# A minibinder against a MarR-type protein, mutation by mutation

Let's begin with a tryptophan. It sits on a helix near the C-terminus of our target, an HTH MarR-type domain-containing protein from a Marinimicrobia bacterium, and our 63-residue minibinder gathers hydrophobic side chains around its broad ring.

Here is the target: MDFGELLNELAVSLSALHRRDICKKGETLSLCFMLSSIQNKGIQMSSLAYKLGVDNSTLTRLVENLERKQLAFRQRDEADKRIINVFLTKGGEELMLQFSKRIESLGKKIFEDISIDKRESVKEALELVLWCLTRERMYRK

And here is the starting binder: MSELEKKFKKALKESKFSESSKEFAYEFFKETNGDEEKIKKLIEFVEFMDNLAERKKKIKKKK

The two are predicted to dock like this:
């Protein structure tokens, strides 16, 4: 099987499972990915755009939507006022933790189908793939 | 060695990545050739993955 096609099918399958098991009615993949990517310490707008693979104008619209839902807010960085950071509200953090719990629950179900003697090697293989994807995104931009 | 380089190496060493993954990540670090913006992105990635473990603790700590 072609490796690129395998990666594409993983993305499709993971997206479908996110919609079925992680998102509730009215919650989109975008909402889940946005809230999952904003740390308690906040994240710079540029770093969040990079992490999500969107341009700055697209990210601005996504953050504005979170602000309208009272899930996030923007604040100018104290050390460098040209930097704008995004933070979760208390409600945003609560929803992010709900997503995280559902993500962990799904992962456990999938991982339990893997034979015990192969679990470490499968996890290691996924880590290596993740590092390769991270390298591809960083060096060929 | 710069402070960013020391920060990355420490973060990677303390991470829960497998040893083979850490070796692979260290090769990526060497490819940055001291580029501070690239090293910051690597640090952000490692720190994000470590933060996922903190989410797990918060979920288990309820009540």
């Amino acid at each position: 099987m072609d490796f690129g096609e395998l990666l594409n099918e993983l993305a499709v399958s993971l997206s479908a499972l996110h919609r079925r098991d992680i998102c509730k009615k009215g919650e989109t993949l975008s909402l889940c990915f946005m809230l999952s990517s904003i740390q308690n310490k906040g994240i710079q707008m540029s770093s969040l755009a990079y992490k999500l693979g969107v341009d700055n104008s697209t990210l601005t619209r996504l953050v504005e939507n979170l602000e309208r839902k009272q899930l996030a807010f923007r604040q100018r960085d104290e050390a460098d006022k040209r930097i704008i950071n995004v933070f979760l509200t208390k409600g945003g953090e609560e929803l992010m933790l709900q997503f995280s719990k559902r993500i962990e629950s799904l992962g456990k179900k999938i991982f339990e189908d893997i034979s015990i003697d192969k679990r470490e090697s499968v996890k290691e293989a996924l880590e290596l793939v993740l590092w390769c994807l991270t390298r591809e995104r960083m060096y060929r931009k | 060695m710069s402070e960013l380089e020391k920060k990355f190496k420490k973060a990677l060493k303390e991470s829960k990545f497998s040893e083979s993954s850490k070796e692979f990540a260290y090769e990526f670090f060497k490819e940055t050739n001291g580029d501070e913006e690239k090293i910051k992105k690597l640090i952000e990635f490692v720190e994000f993955m470590d933060n996922l473990a903190e989410r797990k603790k918060k979920i288990k700590k309820k009540k």

Every structure and binding outcome we discuss is a computational estimate, and none has been measured.

That tryptophan is target W131. The binder surrounds it with F17 from a loop, F24, A25 and F28 from helix 2, and F45 and V46 from helix 3. Nearby, binder S18 and S21 hydrogen-bond to target E127. Helix 3 then runs on to a second patch, where binder F48 meets target Q39 and K51, and binder R55 reaches the backbone of target S36.

Each variant is built on, and compared with, the best design so far, which we call the parent.

## F17N+S20L+F45Y

F17N+S20L+F45Y is predicted to be deleterious, so we keep the parent. Binder N17 still touches target E127 and W131, even adding a hydrogen bond to the tryptophan, and L20 settles against target L128. But Y45 loses the phenylalanine's contact with target L130, as does binder M49, and helix 3 loosens at target Q39. Added polarity around a hydrophobic patch may be the cost, though we cannot separate the mutations.

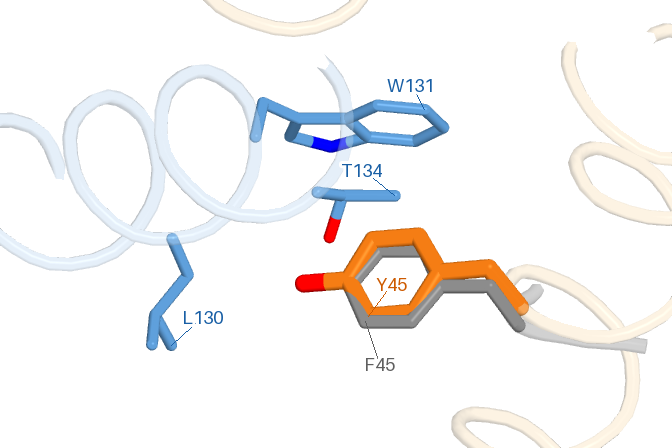
F45Y beside target L130, W131 and T134, with the old side chain in gray, the new one in orange and target residues in blue. Each close-up shows one of several predicted models, with close polar atoms joined by dashes; the text goes by what most predictions agree on, which may be fewer bonds.

## K38L

K38L is predicted to be neutral, and the parent stays. On helix 3, the lysine rests against target M138 and Y139, whereas leucine only grazes them. The hydrogen bond from binder N51 to target Q39 also disappears, suggesting that neither interaction contributes much.

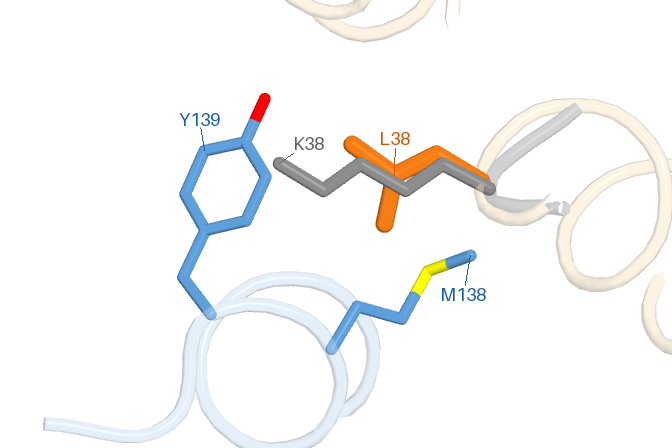
K38L beside target M138 and Y139.

## F48L

With F48L, predicted binding is sharply reduced. Leucine keeps target K51 but no longer reaches Q39. Along helix 3, binder M49 lets go of target L130 and binder K56 of target E104, while new hydrogen bonds form to target N40 and the I38 backbone. We can infer that the flat ring supports this stretch of helix in a way that a shorter, branched side chain cannot.

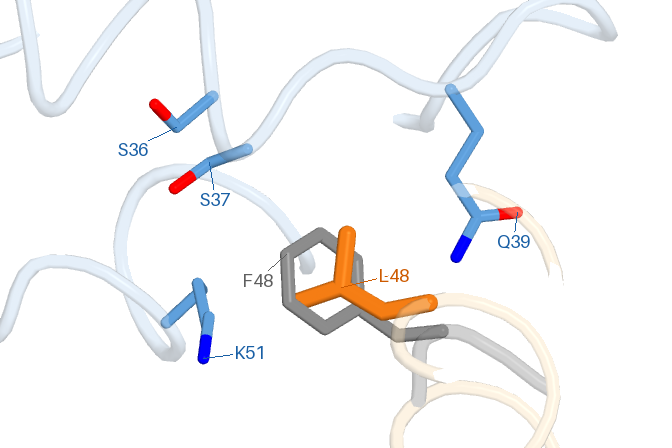
F48L among target S36, S37, Q39 and K51.

## S21K+K41W+N51T

S21K+K41W+N51T is far less likely to bind, by the model. In the parent, binder S21 hydrogen-bonds to target E127, binder K41 lies against target Y50 and M138, and binder N51 hydrogen-bonds to target Q39. The variant cannot be placed reliably on the target, so we have no new contacts to tell us which mutation does the harm.

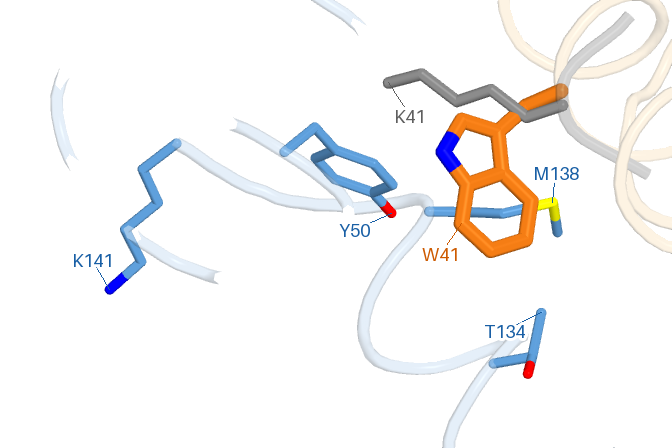
Binder K41W near target Y50, T134, M138 and K141.

## K16I+K41Q+F48I

K16I+K41Q+F48I is predicted to destabilize the complex severely. Binder position 16 gives up a faint contact with target E127, but Q41 retains target Y50 and M138, and I48 retains target Q39 and K51. Binder N51 shifts its hydrogen bond from target Q39 to N40. These contacts hardly explain so large a drop, although F48L makes the missing ring a reasonable suspect.

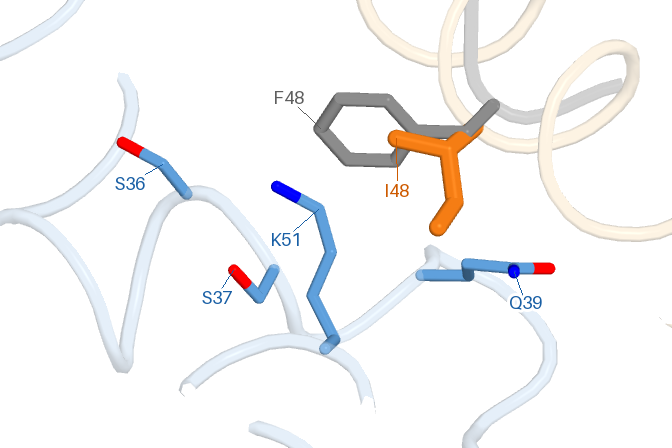
F48I among target S36, S37, Q39 and K51.

## F48I+L52I+R55V

F48I+L52I+R55V is predicted to be highly damaging, and no dependable bound arrangement emerges. In the parent, binder L52 has no stable partner, but R55 hydrogen-bonds to the target S36 backbone and lies along target M96 and L97. Valine has neither that reach nor a side-chain donor. Since the ring at 48 goes too, either loss could matter.

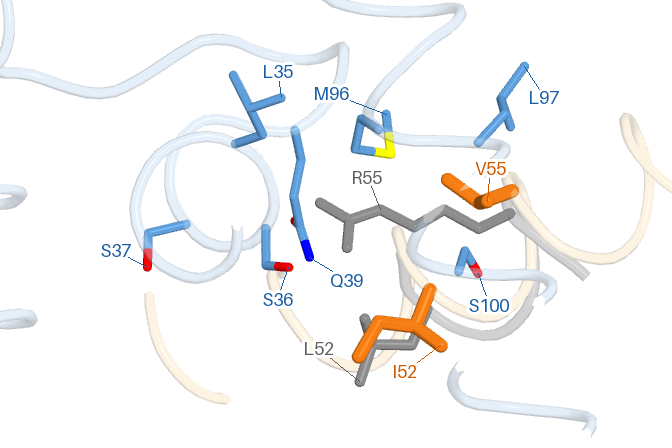
R55V and L52I near target S36, Q39, M96, L97 and S100.

## F17E

F17E on its own greatly reduces predicted binding. The loop phenylalanine lies against target E127 and W131; glutamate abandons that packing and puts a negative charge beside E127. Binder S18 loses its backbone hydrogen bond to E127, and binder S21 switches from E127 to W131. Repulsion and lost packing probably combine to unsettle the loop.

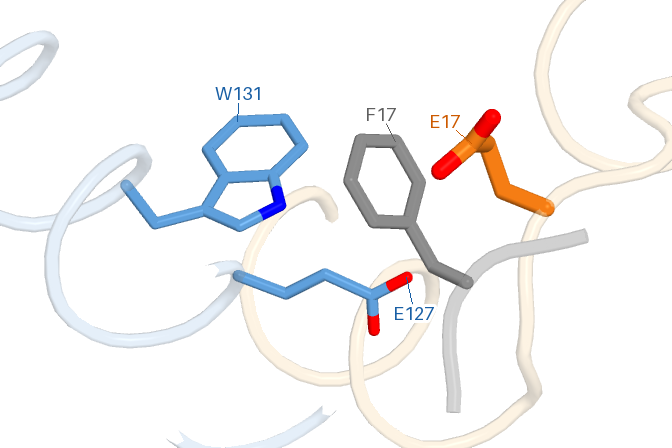
F17E beside target E127 and W131.

## F48M+N51I+I59L

For F48M+N51I+I59L, the prediction is strongly deleterious. Binder M48 touches target S37 in place of Q39 and K51, and I51 still meets Q39 but cannot hydrogen-bond through its side chain. Binder L59 adds target L97 to S100 and K101. As with F48L, binder M49 comes away from target L130, which fits a supporting role for the ring without isolating it.

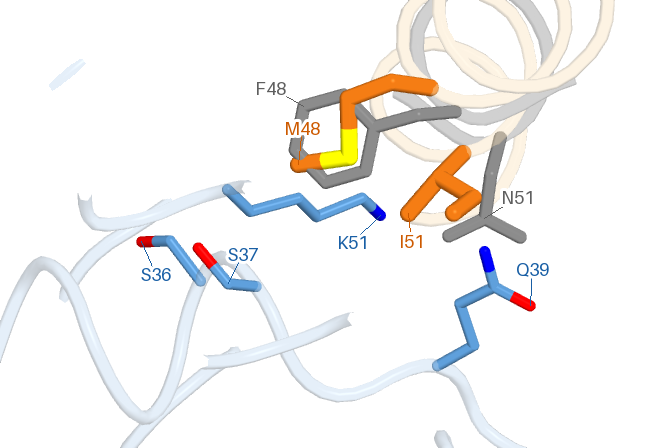
F48M and N51I among target S36, S37, Q39 and K51.

## F24L

F24L is predicted to be strongly beneficial, and this variant becomes our parent. On helix 2, phenylalanine touches target L128, W131 and C132, while leucine keeps only L128. The hydrogen bond from binder N51 to target Q39 goes as well, so the contacts alone don't explain the gain. Perhaps the smaller side chain relieves crowding beside the tryptophan.

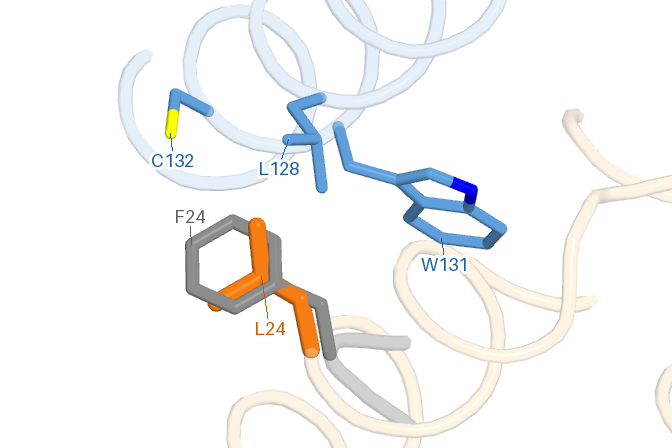
F24L beside target L128, W131 and C132.

## S20V+F45A+E47K

Against this new parent, S20V+F45A+E47K is much less likely to bind, by the model. Binder V20 replaces a hydrogen bond to target E124 with simple packing. A45 keeps target W131 but falls short of L130 and T134. Reversing the charge at binder position 47 removes a salt bridge to the target's K41. Each mutation gives something up, and any could contribute.

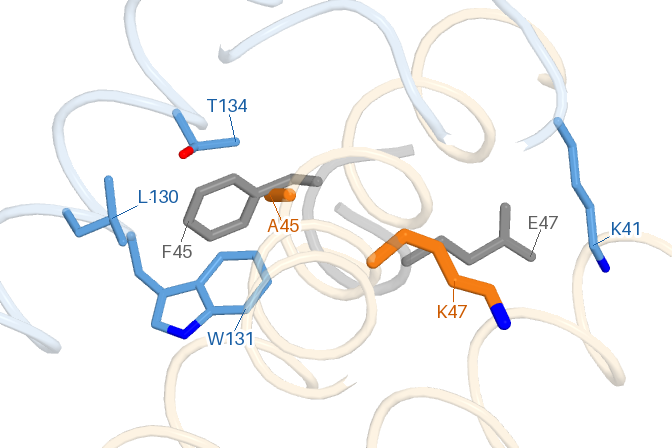
F45A and E47K with target K41, L130, W131 and T134.

## L24F+F28Y+F48I

L24F+F28Y+F48I is predicted to be severely damaging, with no trustworthy placement on the target. It undoes the favorable leucine at 24, removes the ring at 48, and adds a hydroxyl to binder F28, which in the parent lies against target W131, C132 and R135. The first two changes could account for the result, so we learn little about tyrosine at 28.

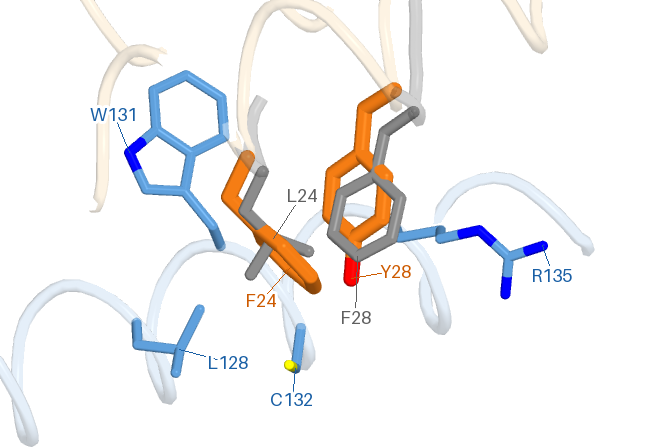
F28Y and L24F near target L128, W131, C132 and R135.

## E31A+F45W+V46T

With E31A+F45W+V46T, predicted binding is steeply reduced. Binder A31 cannot keep the salt bridge to target R135, and T46 only brushes target W131 where valine sat against it. W45 retains target L130, W131 and T134, though the same neighbors need not mean an equally good fit. Lost charge pairing, added polarity and extra bulk are all plausible causes.

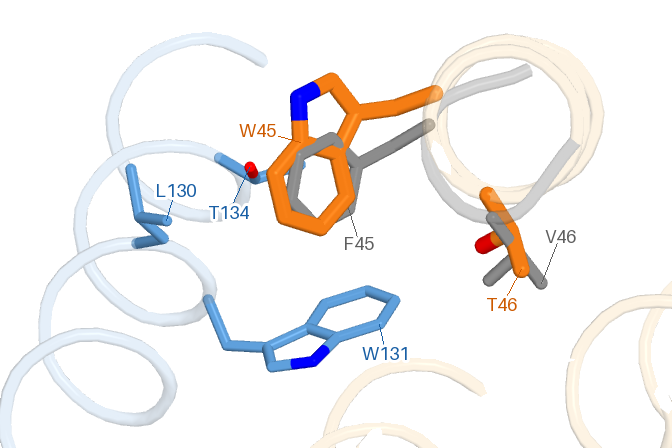
F45W and V46T beside target L130, W131 and T134.

## L12Y+F17L+F48L

L12Y+F17L+F48L is predicted to destabilize the complex greatly, leaving its geometry too uncertain to read. In the parent, L12 on binder helix 1 just skims target W131, while F17 and F48 lay their rings on separate patches. F48L was costly alone in the earlier parent, so we cannot assign blame to its companions.

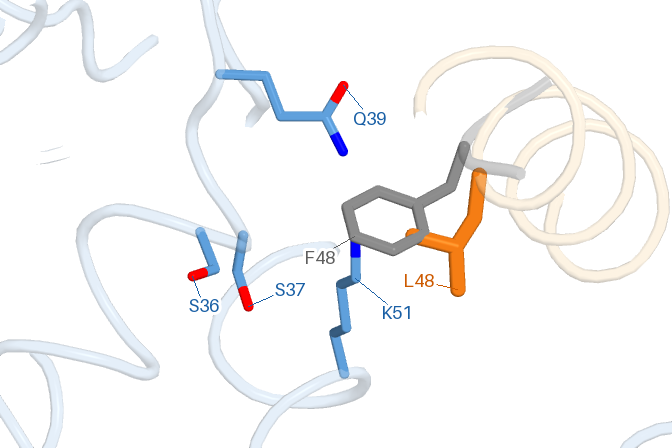
F48L with target S36, S37, Q39 and K51.

## S21G+F28I+K38L

S21G+F28I+K38L is predicted to be tolerated, with no clear gain, and we do not carry it forward. Binder G21 forfeits the hydrogen bond to target E127. I28 keeps target W131 and R135 and trades C132 for M138, while L38 rests on target M138 and Y139. Elsewhere, binder L24 gains target W131 and binder F45 loses target L130. These shifts may roughly cancel.

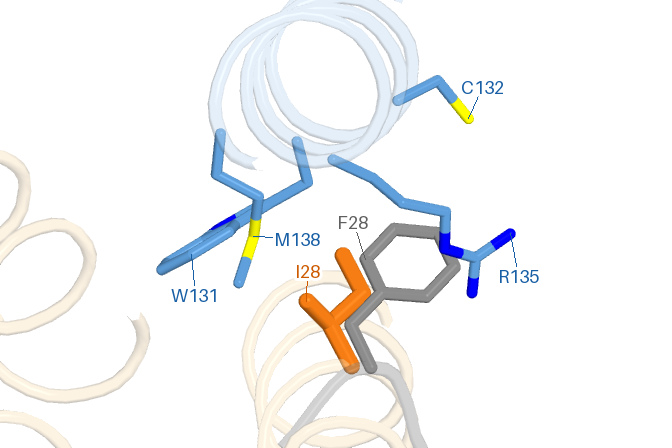
F28I among target W131, C132, R135 and M138.

## F48Y

F48Y leaves predicted binding essentially unchanged, so the parent stands. Tyrosine keeps target K51 and exchanges packing against Q39 for a hydrogen bond to the target S36 backbone. Compare leucine, isoleucine and methionine here, all of which appear only in variants with much poorer predictions. The aromatic ring seems to be what this position needs.

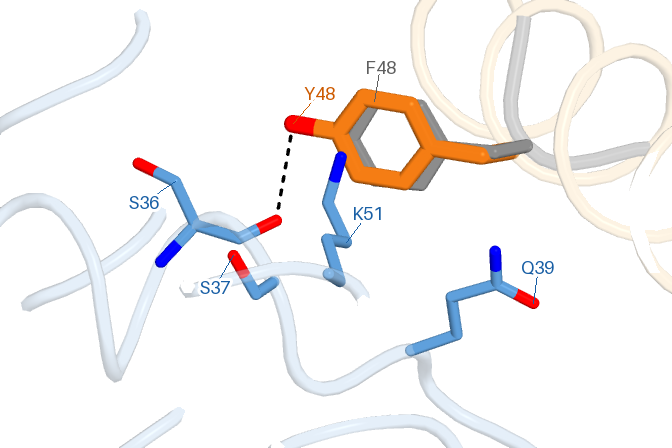
F48Y among target S36, S37, Q39 and K51.

## L52R

L52R is predicted to be deleterious. The helix 3 leucine has no lasting target contact, and arginine merely grazes target S36, S100 and I103. Binder R55 gains a hydrogen bond to the target I38 backbone, but binder E44 loses one to target S47. A long, charged side chain with no acidic partner may be awkward to accommodate here.

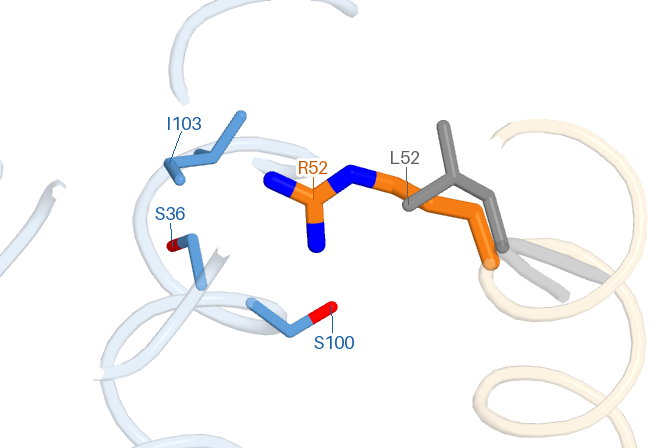
L52R near target S36, S100 and I103.

## N51Y

N51Y is predicted to be neutral and does not replace the parent. Tyrosine keeps target Q39 and extends to N40. Around it, binder F48 gains target S37, and binder R55 trades packing against target S36 for packing and a hydrogen bond at S100. Binder K58 leaves target L97. Helix 3 appears to rearrange its contacts without net benefit.

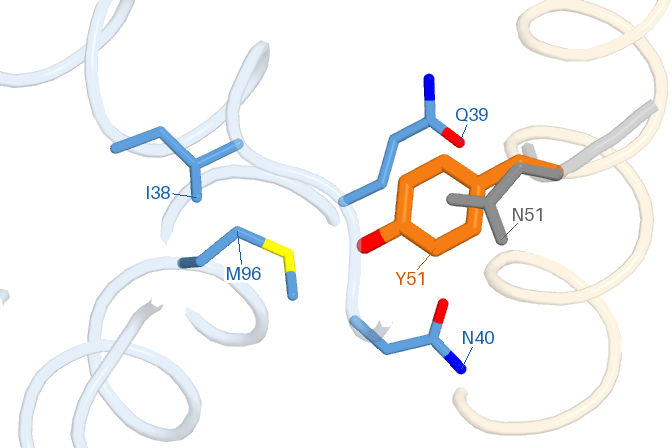
N51Y near target I38, Q39, N40 and M96.

## N51Y+K56A+K60R

N51Y+K56A+K60R is predicted to be advantageous, and we carry all three mutations forward. Binder Y51 lies against target Q39, with the same surrounding shifts we saw for N51Y alone. A56 largely withdraws from target E104, and position 60 has no steady partner before or after. Because N51Y alone is neutral, the gain presumably involves K56A, K60R or their combination with it. Alanine may favor the helix, but the contacts offer no clear explanation.

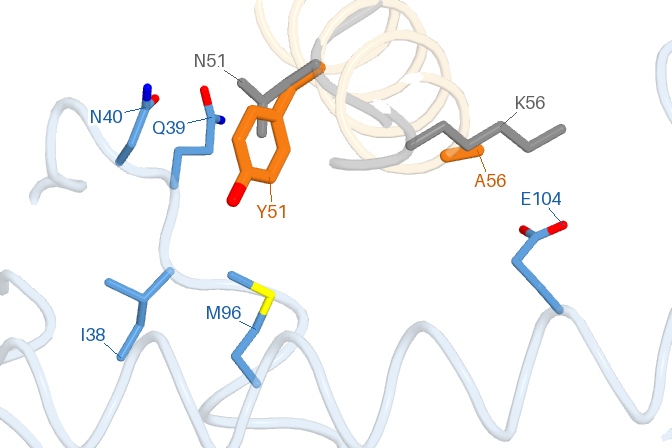
N51Y and K56A with target I38, Q39, N40, M96 and E104.

## F24L+N51Y+K56A+K60R

Together, these mutations give our best design overall. By the model, it is far more likely to bind than the starting binder, and its interface is predicted with confidence.

Its sequence is: MSELEKKFKKALKESKFSESSKELAYEFFKETNGDEEKIKKLIEFVEFMDYLAERAKKIRKKK

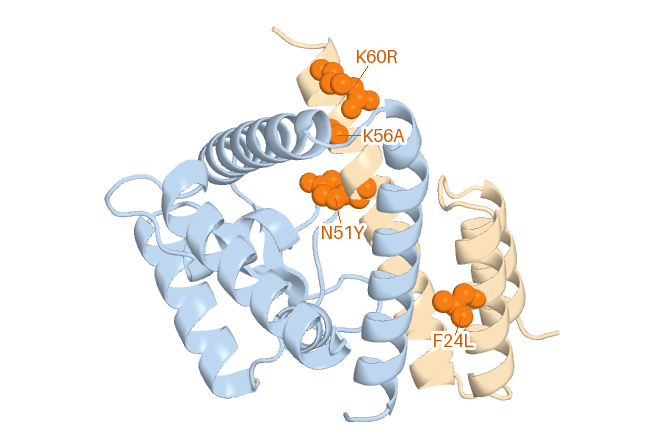
The whole final complex, with the target in pale blue, the binder in pale orange and the side chains changed from the start as orange spheres.

So what does this target want? Around target W131, the predictions favor a hydrophobic cluster of binder F8, F17, A25, F28, F45 and V46, with leucine preferred to phenylalanine at 24, against target L128. Phenylalanine is the safest choice at 17 and 45, although most replacements there come with other mutations. Position 28 accepts isoleucine in one combination.

At the second patch, the predictions favor an aromatic ring at binder position 48, either phenylalanine or tyrosine, against target K51. Further along helix 3, they favor Y51, A56 and R60 as a set. The best design also keeps binder E31 paired with target R135, binder E47 with target K41, and binder R55 bonded to target S36 and S100, though none of these residues is tested alone.

The predictions argue against an acid at 17 beside target E127, an aliphatic side chain at 48, and arginine at 52. They also caution us against simply maximizing contact: at position 24, the side chain that touches less of the target gives much better predicted binding.